Target, a cytidine deaminase from the Patescibacteria group (possibly one domain of the protein): MPIHPMKKREIILSYEEYESMSELSIEEQTLAERALLARENAYAPYSHFSVGAALITREGKTYVGCNQENVNFKGSCAERVALDSAATAGEKAHITTIAIAGGPLIDEKFSQQMHDPISPCGQCRQDLREVEDLGGRPLTVLLLSERKILRFQGIEDLLPFGVGPKDLGGRLLRGKS

Starting design, a 63-residue minibinder: RKYELRLLLSDEEIERFARFAEENDYAEFFPPKSEDFPGTSEENLKKFVEILREEGIDASAAF

The site centred on a target strand running from Arg9 to Glu17, which the binder's first strand joined through backbone hydrogen bonds. Beside it, the binder's first helix lay against target Phe161, and the following loop reached target Leu13, Tyr15, Leu150 and Phe152. All structures and binding effects described here were computed, and none was measured. Residues belong to the binder unless assigned to the target.

The first mutant combined I14A and K33I. Ile14, in the first helix, had rested on target Leu172, while the loop residue Lys33 had no stable partner. The result was a predicted gain, and this mutant became the parent. The binder shifted, Ala14 and Ile33 grazed target Phe161 and Leu150, respectively, and the Phe30 backbone formed a hydrogen bond to target Arg125. A smaller side chain may have let the helix settle, although either mutation could have been responsible.

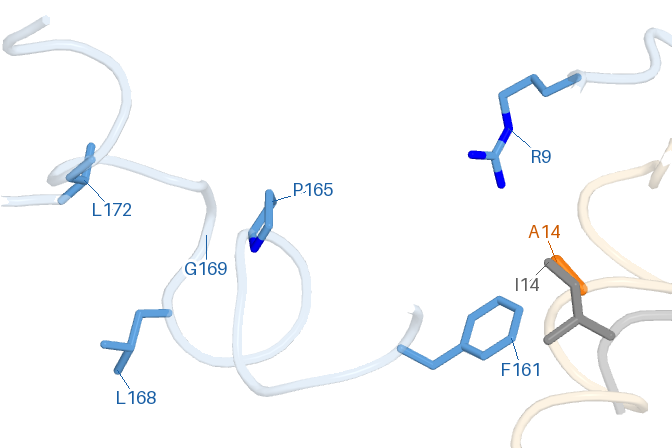
I14A near target Phe161, Leu168 and Leu172, with the old side chain gray, the new one orange and target residues blue. Each close-up shows one of several predicted models, with close polar atoms joined by dashes; the text goes by what most predictions agree on, which may be fewer bonds.

A21E and E35P altered a helix position and a loop position, neither in steady contact with the target. The mutant was superior by the score, and both mutations were kept. Glu21 lay against target Phe161 and hydrogen-bonded to the target backbone at Phe161 and Gly162. Pro35 touched nothing consistently but may have stiffened the loop, where Ser34 engaged target Asp116. These changes apparently outweighed a lost salt bridge between Glu13 and target Lys8.

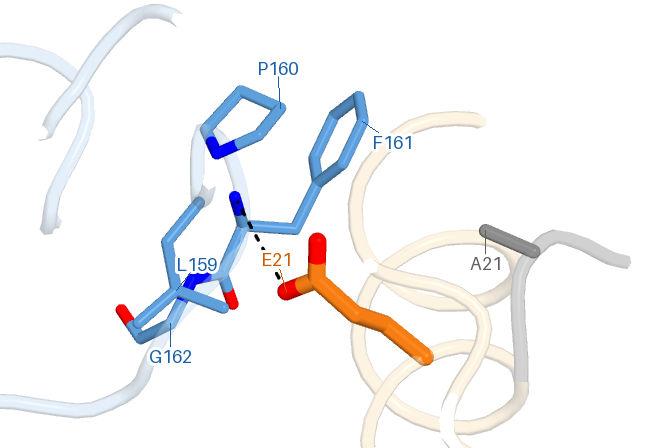
A21E beside target Pro160, Phe161 and Gly162, with the old binder overlaid on the new pose.

S10L, F17Q and P31F were introduced together. Ser10 had brushed target Lys7 and Lys8, Phe17 had covered target Phe161, and Pro31 had sat against target Tyr15 and Phe152. A large predicted loss followed. The mutant could not be placed reliably, so its contacts were unknown. Replacing an aromatic contact with a polar amide and crowding the proline's position were both plausible causes.

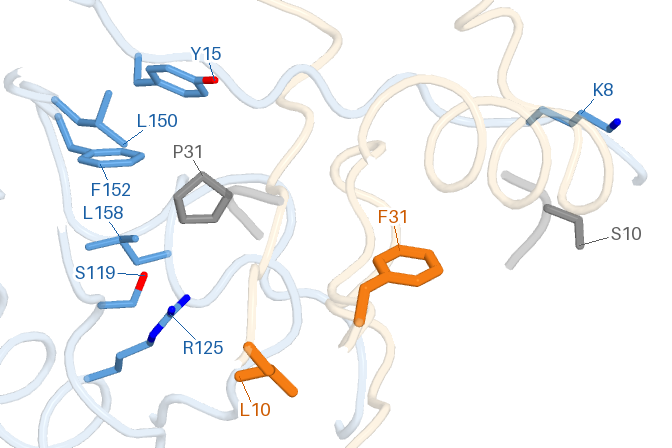
P31F and S10L superimposed on the parent's pose, with target Lys8, Tyr15 and Phe152.

K2M and L7Y both fell in the pairing strand, where Lys2 had lightly touched target Tyr15 and Glu16, and Leu7 had shared backbone hydrogen bonding with target Ile11. The pair was predicted to be severely damaging, and no dependable binding mode emerged. Tyrosine can make the same backbone bonds, so any harm at position 7 more likely came from side-chain fit.

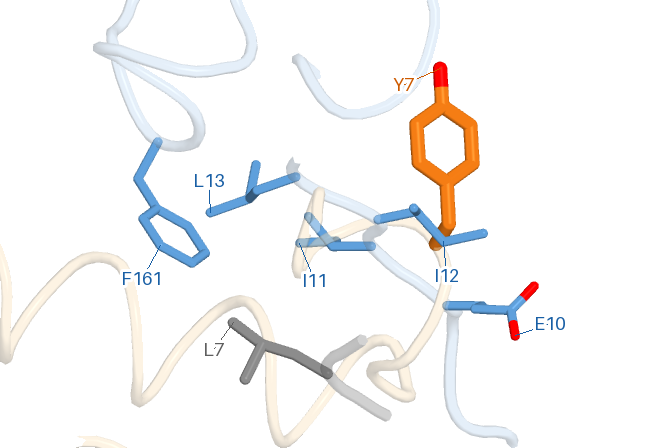
L7Y superimposed on the parent's pose, near target Ile11, Leu13 and Phe161.

The same strand received L5W and R6N. Leu5 had met target Leu13 through both backbone and side chain, and Arg6 had formed a salt bridge with target Glu10. The predicted effect was strongly negative. Trp5 kept the leucine's contacts, and Asn6 hydrogen-bonded to target Glu10, but the binder moved. Phe30 lost target Leu13 and Arg125, and Pro31 lost target Tyr15, suggesting that the bulky indole displaced the loop.

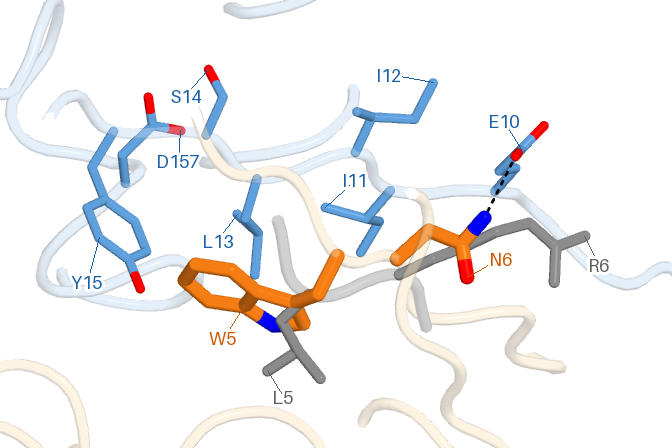
L5W and R6N opposite target Glu10, Ile12 and Leu13.

L7W was paired with F30Y. Leu7 had bonded to the backbone of target Ile11, while Phe30 had contacted target Leu13, Tyr15, Phe152 and Arg125. This mutant was far inferior by the score. Trp7 added packing against target Ile11 and Phe161, but Tyr30 retained only target Leu13, and Pro31 left target Tyr15 and Phe152. The extra strand contacts apparently could not make up for a loosened loop.

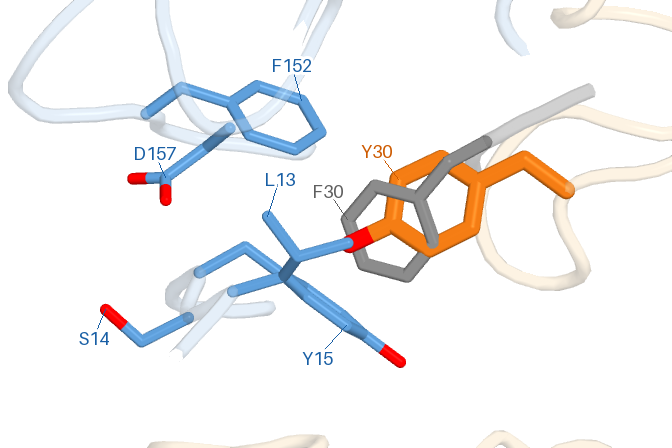
F30Y among target Leu13, Tyr15 and Phe152.

Y3K and L5Y changed two strand residues. Tyr3 had paired with target Tyr15, lain against its ring and hydrogen-bonded to target Glu17, and Leu5 had rested on target Leu13. The mutations brought a large predicted loss and left the binder's position uncertain. Lysine could in principle pair with the target glutamate, but it lacks a ring for packing, and tyrosine may have been too large at position 5.

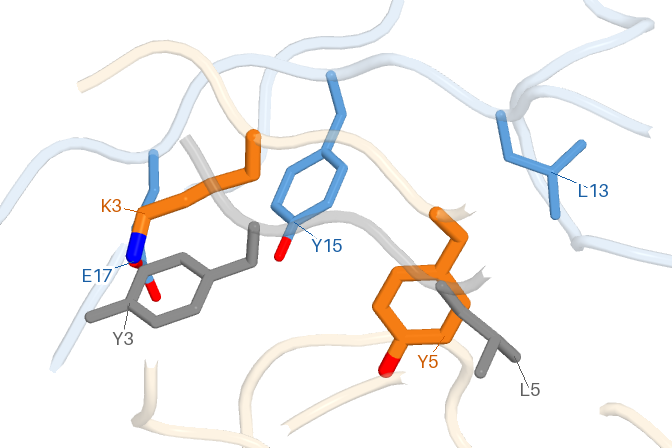
Y3K and L5Y alongside target Leu13, Tyr15 and Glu17.

Another mutant carried R1M, D25G and I57F. Arg1 had bonded to the backbone of target Glu17, Asp25 had skimmed target Gly122 and Gln123, and Ile57 had no regular target contact. The set was predicted to be advantageous and gave the new parent. Met1 preserved the backbone bond, while Gly25 and Phe57 made no steady contacts. Glu21 lost its hydrogen bonds, but Ala14 packed against target Phe161, Glu13 regained target Lys8, and the Tyr26 backbone bonded to target Arg125. Glycine's flexibility may have helped seat the neighbouring Tyr26, though no mutation was tested alone.

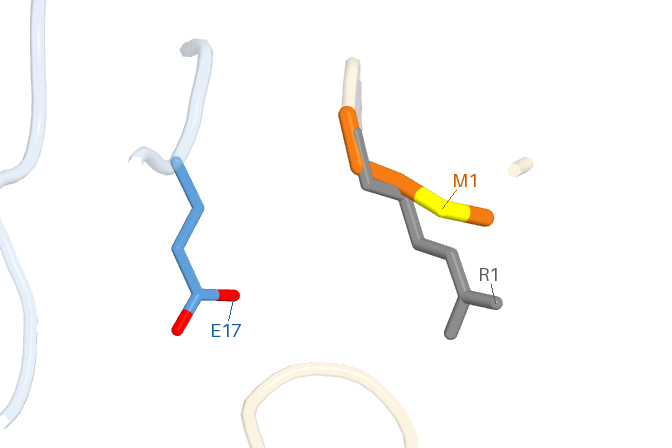
R1M next to target Glu17.

F30I, P31W and N44Q came next. Phe30 had contacted target Leu13, Tyr15 and Arg125, Pro31 had nestled against target Tyr15, Leu150 and Phe152, and Asn44, in the second helix, had just reached target Lys148. The predicted effect was sharply negative. In a shifted pose, Ile30 lay against a target patch including Ile118, Leu143 and Phe152, Trp31 met target Leu13, and Gln44 hydrogen-bonded to target Lys148. The rearrangement seemed costly despite these contacts, as Leu5 lost its packing on target Leu13 and Tyr26 lost target Gly122 and Arg125.

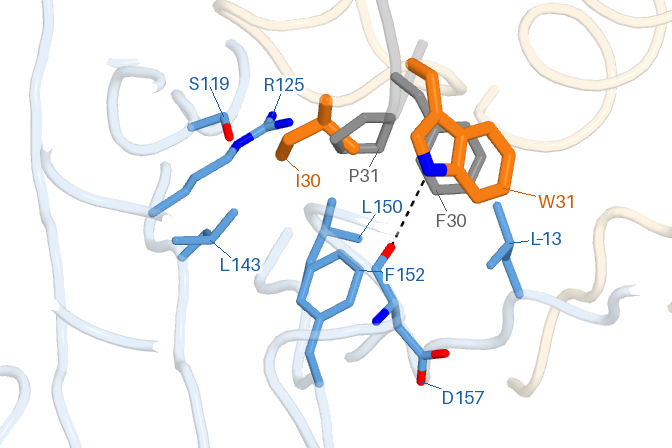
F30I and P31W with target Leu13, Leu143, Leu150 and Phe152.

L8K, A14L and A27S replaced residues that had packed against the target: Leu8 along Lys8 to Glu10, Ala14 on Phe161 and Ala27 on Ser119. The mutant was inferior by the score. Lys8 of the binder made only glancing contacts, Ser27 made no stable ones, and Leu14 reached target Leu173 instead of Phe161. Ala18 and Tyr26 also lost contacts. Like the original isoleucine, leucine may have held the helix away from target Phe161.

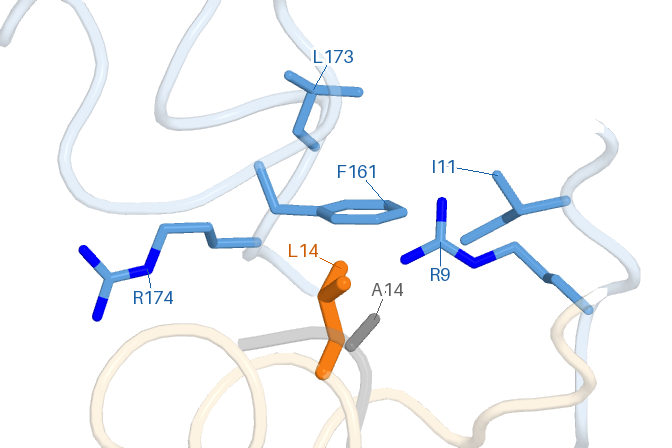
A14L near target Arg9, Phe161 and Leu173.

L7E, E15N and P32M were then combined. Leu7 had paired with target Ile11, Glu15 had no consistent partner, and Pro32 had grazed target Tyr15. They were predicted to be highly damaging, and the model found no convincing placement. A charge beside the hydrophobic target Ile11 and Phe161 may have been unfavourable, as may the loss of proline's rigidity.

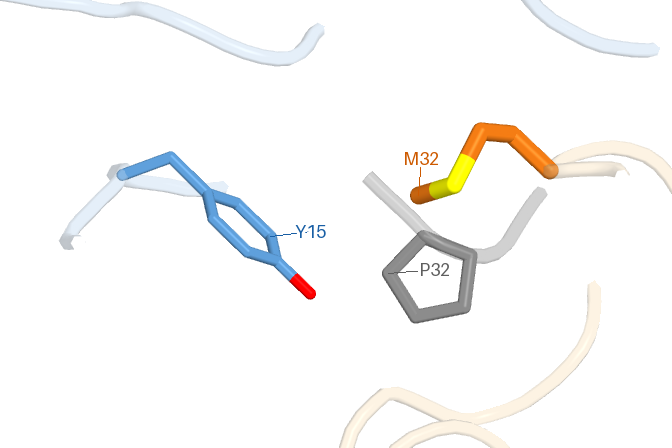
P32M superimposed on the parent's pose, near target Tyr15.

G39N and L45N lay at the edge of the site, where Gly39 had brushed target Lys148 and Leu45 had no lasting target contact. The outcome was a large predicted loss. Asn39 still brushed target Lys148, and Asn45 added a hydrogen bond to target Tyr15, so the contacts did not explain the result. The binder's own fold may have depended on the glycine or leucine.

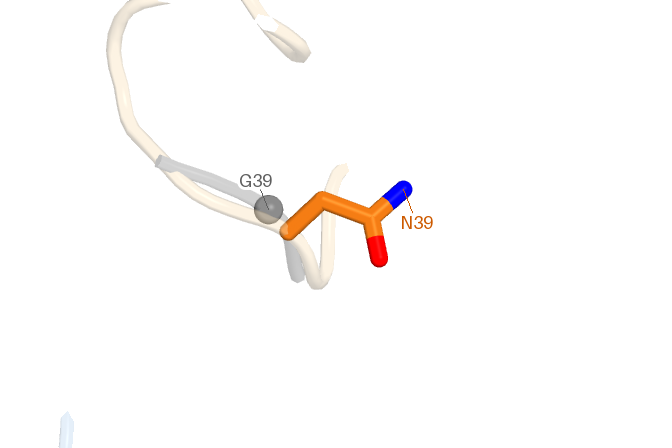
G39N, with no target residue close enough to be drawn.

M1L and L7K changed residues whose backbones had bonded to target Glu17 and Ile11, respectively. The mutant was much inferior by the score and had no trustworthy pose. M1L was conservative, which made the lysine the likelier cause. Together with the tyrosine, tryptophan and glutamate mutants, this suggested that position 7 suited a medium-sized aliphatic residue, although each had carried other mutations.

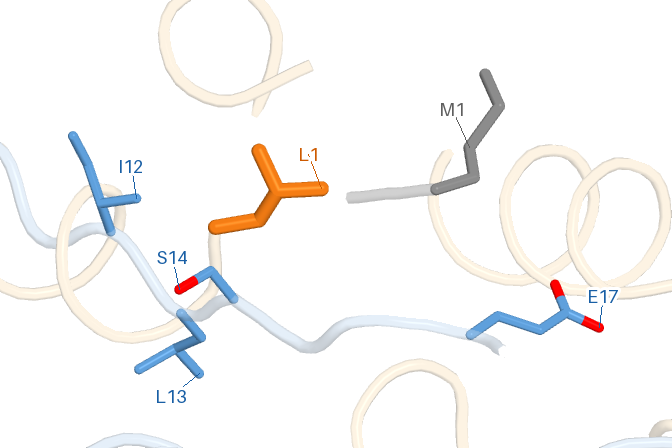
M1L superimposed on the parent's pose, with target Ser14 and Glu17.

Y3F, F30M and N44S affected the strand, loop and second helix. Tyr3 had contacted target Tyr15 and Glu17, Phe30 had engaged target Leu13, Tyr15 and Arg125, and Asn44 had skimmed target Lys148. Their predicted effect was strongly negative. Phe3 kept its pairing and packing but lost the side-chain hydrogen bond to target Glu17. Met30 held only target Tyr15, Ser44 had no steady partner, and Tyr26 lost target Gly122 and Arg125 as the binder moved. Flexible methionine probably anchored the loop less well than phenylalanine.

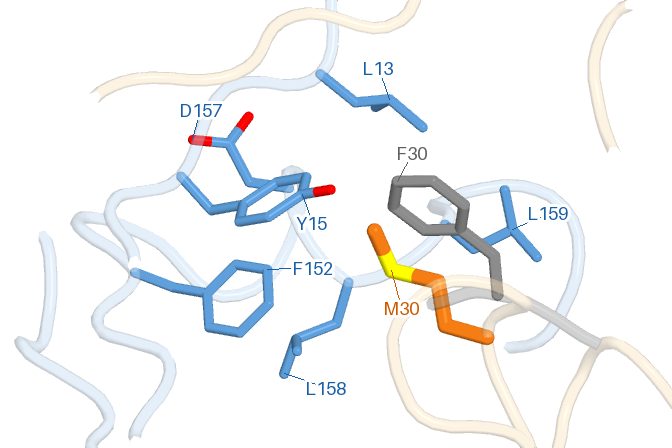
F30M among target Leu13, Tyr15 and Phe152.

L5F and A14D replaced the residues resting on target Leu13 and Phe161, respectively. A large predicted loss resulted. Phe5 touched both of those residues, and Asp14 formed a salt bridge with target Arg9. However, the pose changed, Tyr3 lost its hydrogen bond to target Glu17, and Glu13 lost target Lys8. The new ion pair may have pulled the helix out of place, or the ring may have crowded position 5.

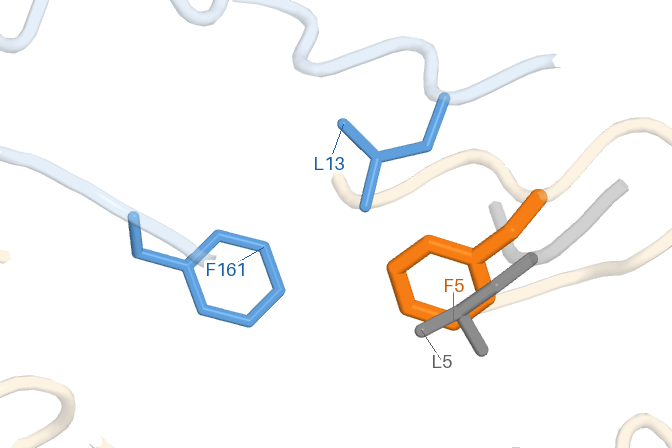
L5F beside target Leu13 and Phe161.

E13R and P38R introduced arginines in place of Glu13, the salt-bridge partner of target Lys8, and Pro38, which had no steady target contact. The combination was predicted to be very damaging. Neither arginine found a stable partner, and packing by Tyr26 and Ala27 was lost. Charge reversal near target Lys8 was a likely contributor, and removing the proline may have relaxed the loop.

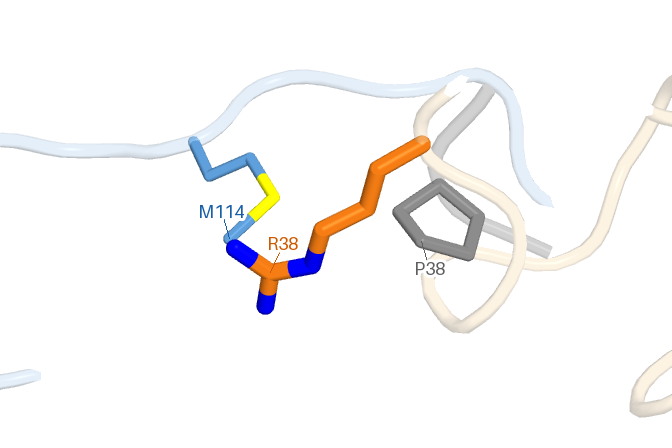
P38R near target Met114.

E21G and A27G removed two side chains. Glu21 had been in light contact with target Leu158 and Pro160, and Ala27 had sat against target Ser119. The predicted effect was negative. Gly21 made no steady contact, and Gly27 only grazed target Phe161. Glu28 gained hydrogen bonds to target Gly122 and Arg125, but Tyr3, Ala14 and Tyr26 each lost an interaction. The glycines may have made the helix and loop too flexible.

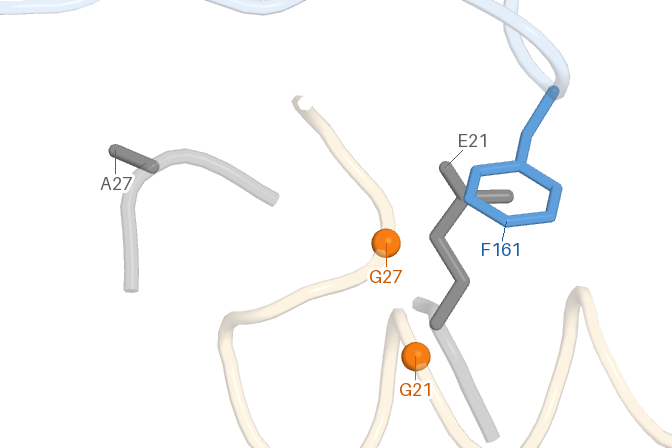
A27G and E21G near target Phe161, with the old binder overlaid on the new pose.

The best design overall was the parent carrying R1M, I14A, A21E, D25G, K33I, E35P and I57F. It was far superior to the starting design by the score, and its interface was predicted with confidence.

Final design: MKYELRLLLSDEEAERFARFEEENGYAEFFPPISPDFPGTSEENLKKFVEILREEGFDASAAF

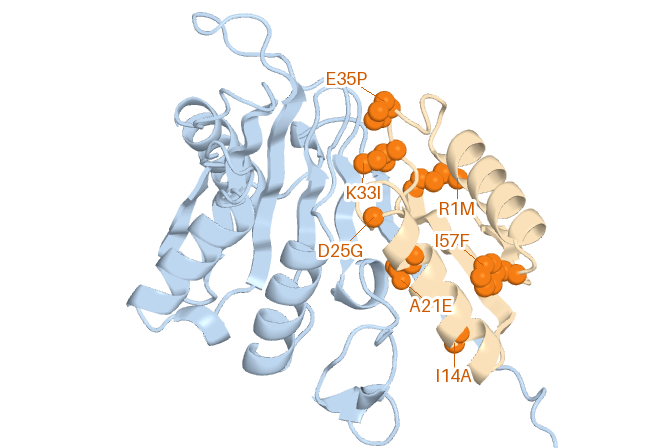
The whole final complex, with the target pale blue, the binder pale orange and side chains that differ from the start as orange spheres.

For this target, the predictions favoured a strand paired through binder positions 1, 3, 5, 7 and 9, with tyrosine at 3 to meet target Tyr15 and Glu17, and leucines at 5 and 7. On the helix, they favoured small Ala14 and Ala18 with aromatic Phe17 around target Phe161, and acidic Asp11 and Glu13 opposite target Arg9 and Lys8. In the loop, the preferred arrangement placed Tyr26 at target Gly122 and Arg125, Phe30 and compact Pro31 on the hydrophobic target surface of Leu13, Tyr15, Leu150 and Phe152, and Ile33 against target Pro117 and Ile118.

The predictions argued against aromatic residues at 5, 7 or 31, charge at 7, larger side chains at 14, a positive charge at 13 and replacement of Phe30. Because mutations were always combined, these single-position preferences remained inferences. New contacts were generally not favoured when they came at the cost of the existing fit of strand, helix and loop.